Student: An aspartate sits on a strand at this site, near a helix with exposed hydrophobic side chains. The target is a bacterial SUF system Fe-S cluster assembly protein, and the binder is a nanobody.

The target sequence: MDTGKIKEQIIEQIQTIYDPEIPVDIWELGLIYDIDVKEDGSVILLMTLTSPACPVAESLPMEVQEKVIGLAGVTDVDLRLVWDPPWSKERMSDEAKLALDMF

The starting nanobody: QVQLQESGGGLVQAGGSLRLSCAASGSISDYRAVTWYRQAPGKQREWVATMYSTGRIKYASSVEGRFTLSRDNAKNTVYLQMNSLKPEDTAVYYCNLRGFLSEYWGQGTQVTVSS

Backbone model:
Amino acid sequence: MDTGKIKEQIIEQIQTIYDPEIPVDIWELGLIYDIDVKEDGSVILLMTLTSPACPVAESLPMEVQEKVIGLAGVTDVDLRLVWDPPWSKERMSDEAKLALDMF
Amino acid sequence: QVQLQESGGGLVQAGGSLRLSCAASGSISDYRAVTWYRQAPGKQREWVATMYSTGRIKYASSVEGRFTLSRDNAKNTVYLQMNSLKPEDTAVYYCNLRGFLSEYWGQGTQVTVSS
């Protein structure tokens, strides 16, 4: 119950964070691979970047971590960058793909 | 590769204090979090406290108000000051250093609190 609410709040925070090159929030962009909220409020978060050479490789994960740590009930945040599977634009939501194609 | 070495454990009476140290072989300031965990025999490992590179510190509710994290970047060392110790604090204490792509563990230091 509480872990599900915390997970929803984490997703809401992630939806406020945008990729500087692609005008889509990183949730809709498909950069978040997994969110695991434990009973003690610790969080394991797996995310990727659009490429390993992404210029925001240090700042974007830090921004995600900062927003998640700030949530009530969250104790420890273990955010991990992963490259497998590599990100591709097929991971974007259908809504995001449509919005980008129209512009 | 970073190596971590904990020290400062020992036997102490309830109500007493200990200061644990975690000395790193490289720069601690390059990592996003330094964390202490503890594990009593036959129990799962328990999160104790985390200091983030941004300066934010979080404590487990069981230790908040009694334990204090601090660090000395010049010595690449993190400290856990443990006051008002209870028998329930008896465990092996582990230091953990995390980046987004890496994680390092120390070998642990024993803390035993007698009543």

Tutor: That aspartate is the target's Asp76. Numbering runs sequentially along each chain, without an antibody scheme. All the structures and binding changes we discuss are computed predictions, not observations. Each step is compared with the reference, the best design so far.

Student: In the binder's CDR3, Arg98 forms a salt bridge with target Asp76 and rests against Asp78. What does R98N do?

Tutor: It is predicted to weaken binding, and no reliable pose emerges. Asparagine is shorter and neutral, so it probably cannot replace the attraction to this acidic strand.

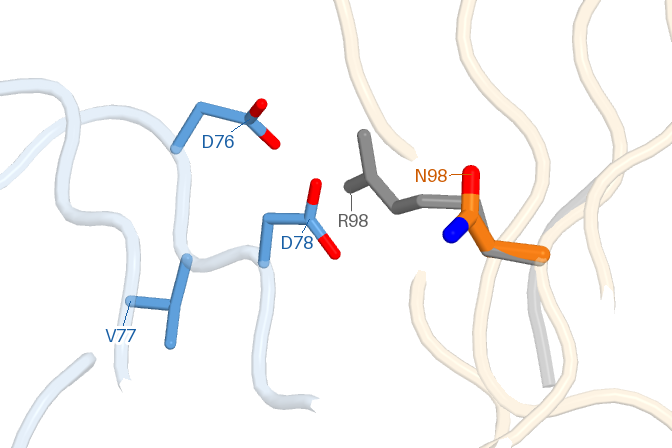
R98N is overlaid on the earlier pose near target Asp76 and Asp78, with the old side chain gray, the new one orange and target residues blue. These views use one predicted model apiece and draw its polar contacts as dashes; the discussion ignores those that don't recur across predictions.

Student: CDR2's Tyr52 lies against target Gln65 and Ile69, and hydrogen-bonds to Asp76 and the Val77 backbone. How about Y52V?

Tutor: Predicted affinity is far lower, and the binder's placement is uncertain. Valine likely lacks the reach to span helix and strand, and it has no hydroxyl.

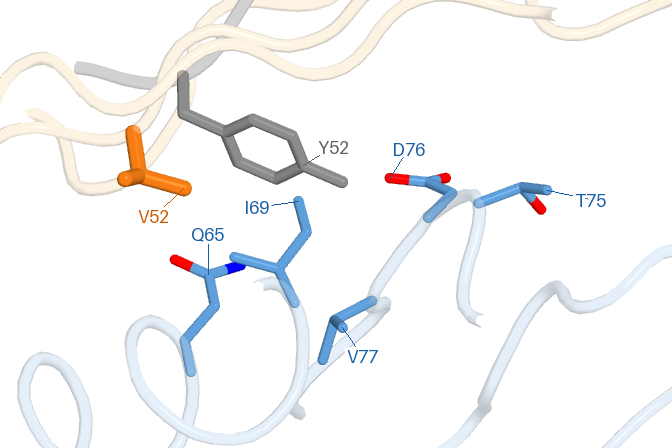
Y52V is shown with target Gln65, Ile69, Asp76 and Val77.

Student: And K58L? Lys58, also in CDR2, touches target Ile69 and hydrogen-bonds to the backbones of Ile69 and Val74.

Tutor: It scores far below the reference, without a dependable pose. Backbone carbonyls presumably need a donor here, which leucine's side chain lacks.

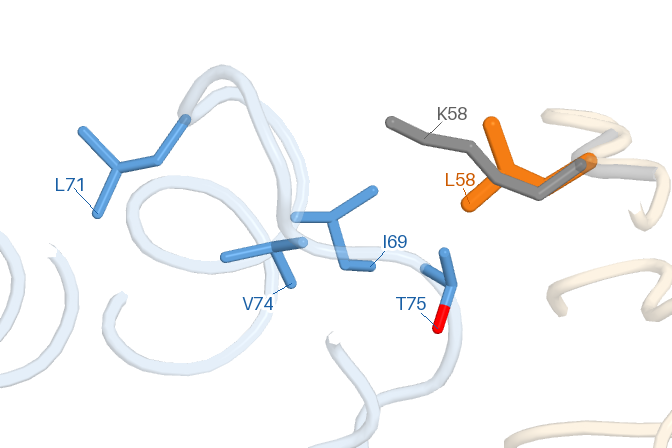
K58L is laid onto the earlier pose beside target Ile69, Val74 and Thr75.

Student: Thr50 in CDR2 hydrogen-bonds to target Asp76. What happens with T50H?

Tutor: That replacement is predicted to weaken binding sharply. Its contacts are unresolved, but the ring may be too bulky for the space a small hydroxyl fills.

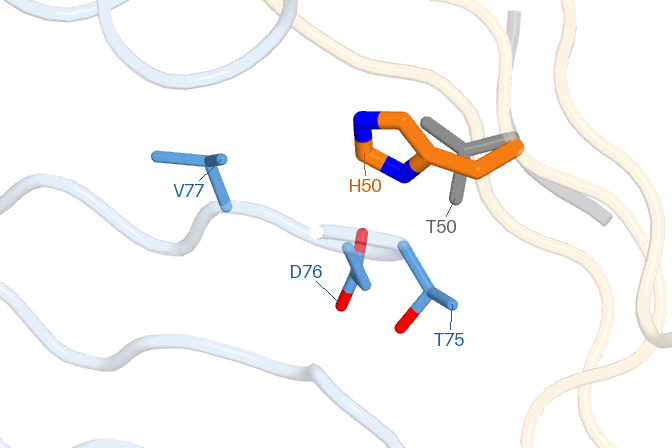
T50H is superimposed on the earlier pose near target Thr75, Asp76 and Val77.

Student: Does R98L change much, putting leucine where arginine meets target Asp76 and Asp78?

Tutor: It is far inferior by the score, with no settled pose. A hydrocarbon probably leaves those carboxylates without a compensating charge.

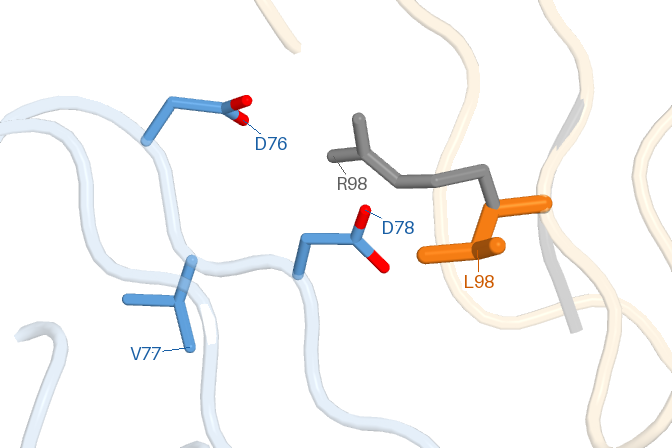
R98L is placed on the earlier pose beside target Asp76 and Asp78.

Student: What about R98Y, against the same aspartates?

Tutor: Predicted affinity is much lower, and the pose is again unclear. Length and a hydroxyl apparently cannot substitute for arginine's positive charge.

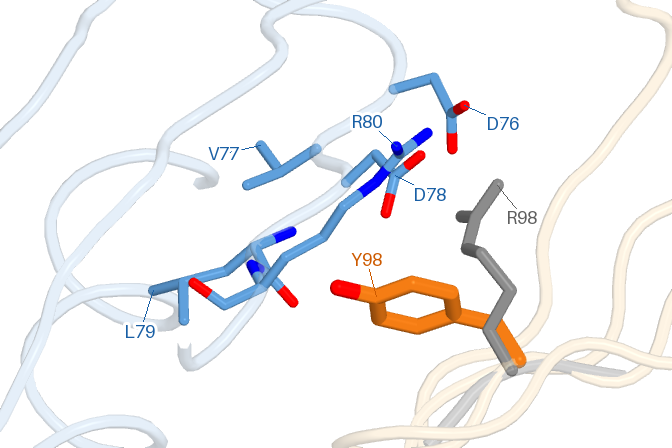
R98Y is overlaid on the earlier pose along target Asp76 through Arg80.

Student: Arg56 in CDR2 leans on target Ile69. How does R56L fare?

Tutor: It scores above the starting design and becomes the reference. Leucine keeps the Ile69 contact, while binder Thr54 loses its hydrogen bond to target Glu66. The gain may come from removing a large, charged group beside a hydrophobic residue.

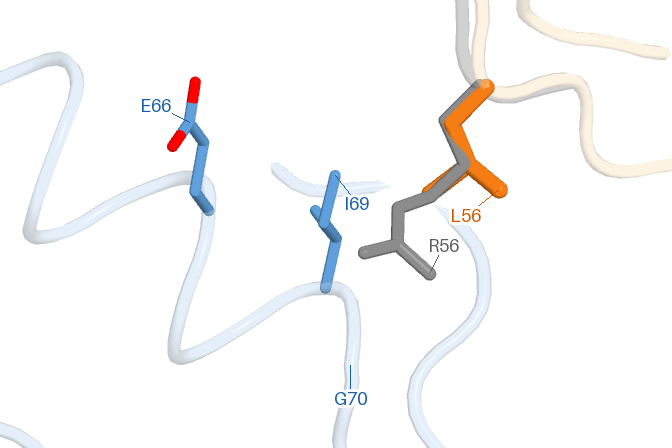
R56L appears with target Glu66, Ile69 and Gly70.

Student: Thr35 in CDR1 only grazes target Asp76. What follows from T35M?

Tutor: It is predicted to weaken binding greatly, and the binder cannot be placed reliably. Methionine might crowd the polar groups around Asp76.

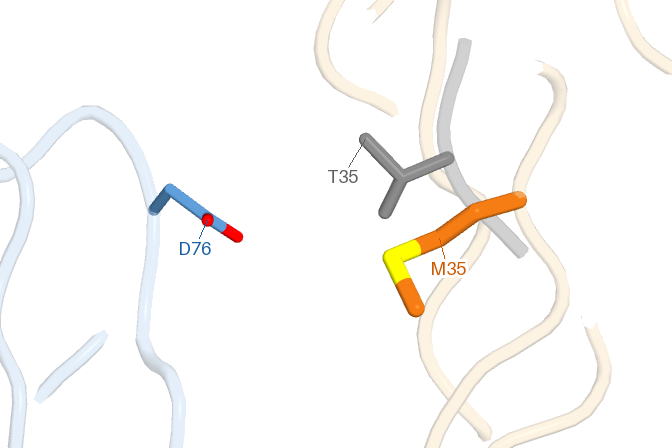
T35M is shown beside target Asp76.

Student: Binder Leu56 now sits against target Ile69. What does L56Y give?

Tutor: A lower predicted affinity, so leucine stays. The pose is uncertain, though a large ring may fit poorly here.

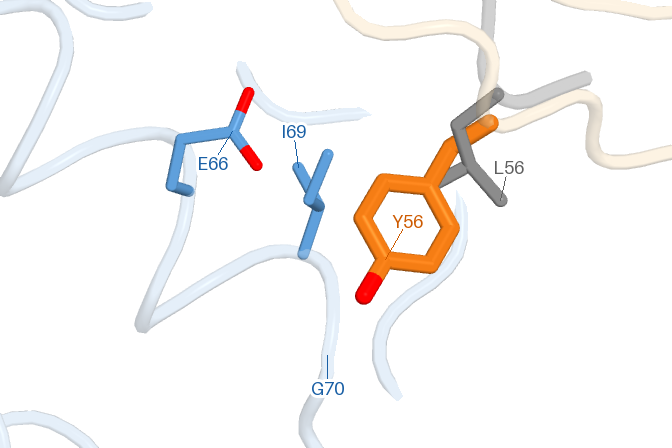
L56Y is drawn near target Glu66, Ile69 and Gly70.

Student: Gly99 in CDR3 has only marginal contact with target Leu79. And G99S?

Tutor: It is predicted to strengthen binding and is carried forward. Serine hardly meets Leu79 either, but binder Arg32 gains a salt bridge to target Glu58. The benefit could be indirect, perhaps through a less flexible loop.

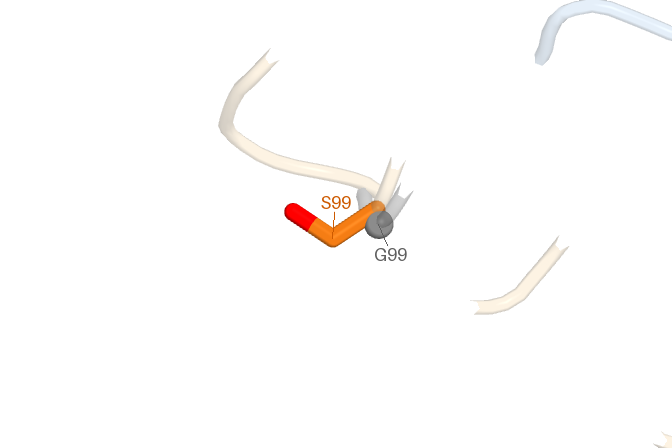
G99S is shown with no target residue close enough to draw.

Student: Next door, Phe100 nestles among target Pro61, Met62, Gln65 and Leu79, and its backbone hydrogen-bonds to that of Leu81. What about F100M?

Tutor: It scores far below the reference and yields no trustworthy pose. A flexible chain probably fills this largely hydrophobic patch less well than a flat ring.

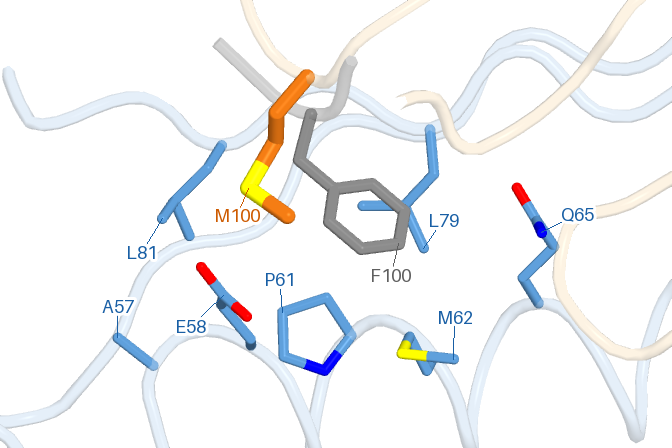
F100M appears among target Pro61, Met62, Gln65, Leu79 and Leu81.

Student: CDR2's Thr54 now just brushes target Met62 and Glu66. How does T54I compare?

Tutor: It is inferior by the score. Isoleucine packs against target Glu66 and Ile69, but binder Phe100 loses contact with target Gln65. New packing in one place may disturb it elsewhere.

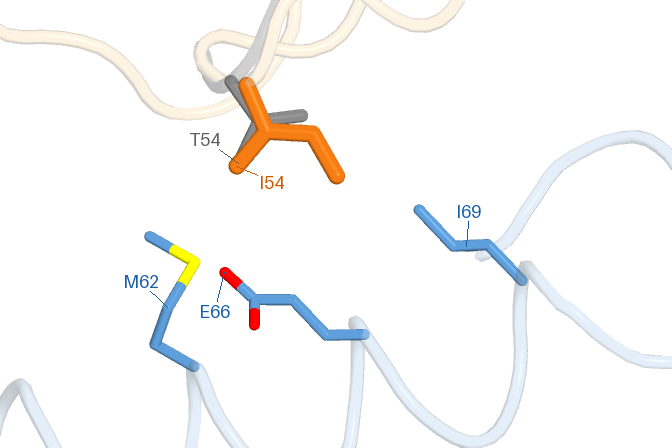
T54I is shown with target Met62, Glu66 and Ile69.

Student: F100Y adds a hydroxyl to the ring lying against target Pro61, Met62, Gln65 and Leu79. What is the result?

Tutor: Predicted affinity is far lower. Tyrosine touches Pro61, Leu79 and Leu81 and keeps the backbone bond, but no longer packs against Met62 or Gln65. Binder Arg32 also loses target Met62. The hydroxyl seems to disrupt the fit against the helix.

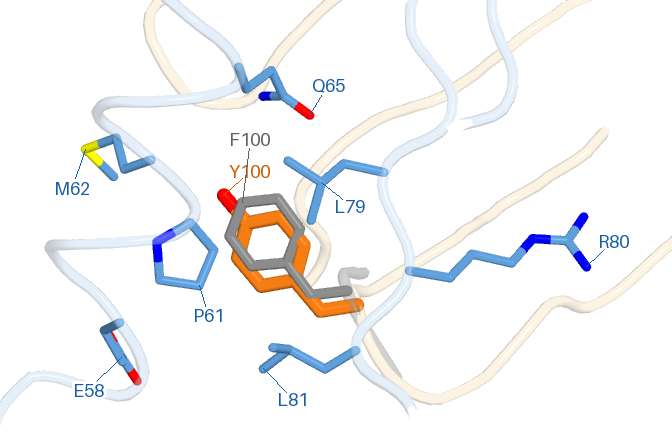
F100Y is drawn among target Pro61, Met62, Gln65, Leu79 and Leu81.

Student: In this reference, binder Tyr52 contacts target Gln65 and Ile69 and hydrogen-bonds to the Thr75 and Val77 backbones. What does Y52E do?

Tutor: It is predicted to weaken binding severely, leaving the pose undetermined. Like valine, glutamate gives up the ring, and its charge may also repel target Asp76.

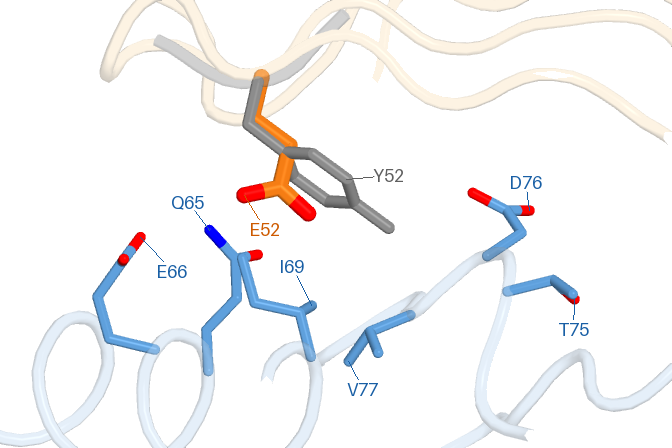
Y52E is laid onto the earlier pose near target Gln65, Ile69, Asp76 and Val77.

Student: Arg32 in CDR1 lies against target Glu58 and Met62, with a salt bridge to Glu58. How about R32V?

Tutor: It is superior by the score and becomes the reference. Valine only skims target Gln65, and the binder's framework Tyr37 loses its hydrogen bond to target Asp76. The contacts do not explain this gain.

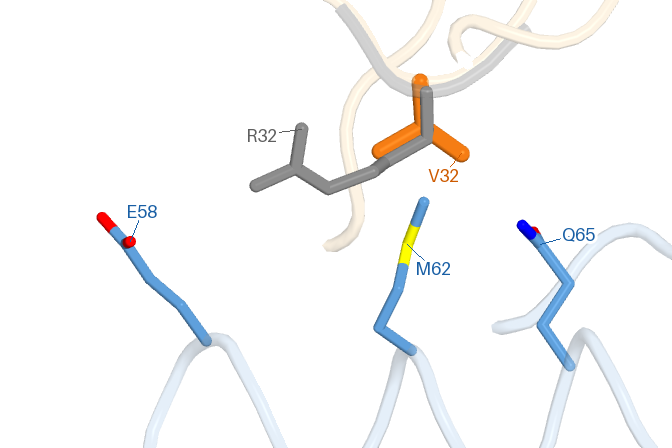
R32V appears with target Glu58, Met62 and Gln65.

Student: L56G removes the side chain resting on target Ile69. Where does that step land?

Tutor: Predicted affinity is about unchanged, and the reference keeps leucine. Glycine makes no consistent target contact, while binder Thr54 regains its packing and hydrogen bond with target Glu66. Either that compensates, or leucine's packing contributes little.

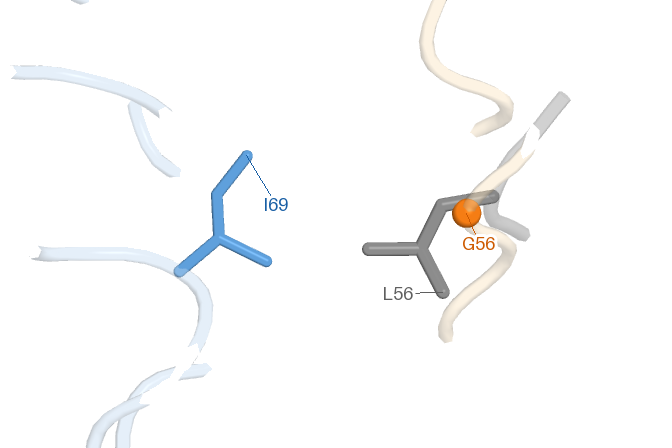
L56G is shown beside target Ile69.

Student: Which design is best overall?

Tutor: The one carrying R32V, R56L and G99S. It scores far above the start, and its interface is predicted with confidence.

Its sequence: QVQLQESGGGLVQAGGSLRLSCAASGSISDYVAVTWYRQAPGKQREWVATMYSTGLIKYASSVEGRFTLSRDNAKNTVYLQMNSLKPEDTAVYYCNLRSFLSEYWGQGTQVTVSS

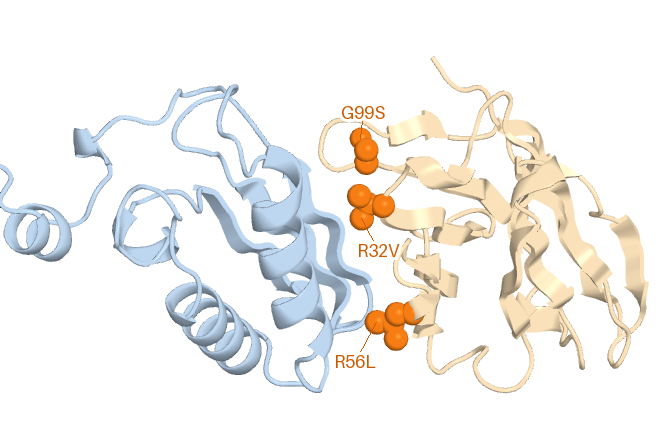
The final complex shows the target in pale blue and the binder in pale orange, with the R32V, R56L and G99S side chains as orange spheres.

Student: So what does this target want from a binder?

Tutor: Along the target's acidic strand, the predictions favor a positive charge and a small hydrogen-bond donor: binder Arg98 pairs with Asp76 and Asp78, and binder Thr50 bonds to Asp76. Binder Lys58 supplies a donor for the nearby Val74 backbone. They also favor specific aromatics: binder Tyr52 links target Gln65 and Ile69 to the Val77 backbone, while binder Phe100, with no hydroxyl, covers the patch around Pro61, Met62, Leu79 and Leu81.

Around that core, they prefer valine at binder position 32 and leucine or glycine at 56 over arginine, and serine over glycine at 99. They argue against neutralizing position 98, removing either ring, or adding bulk at 35, 50 or 54.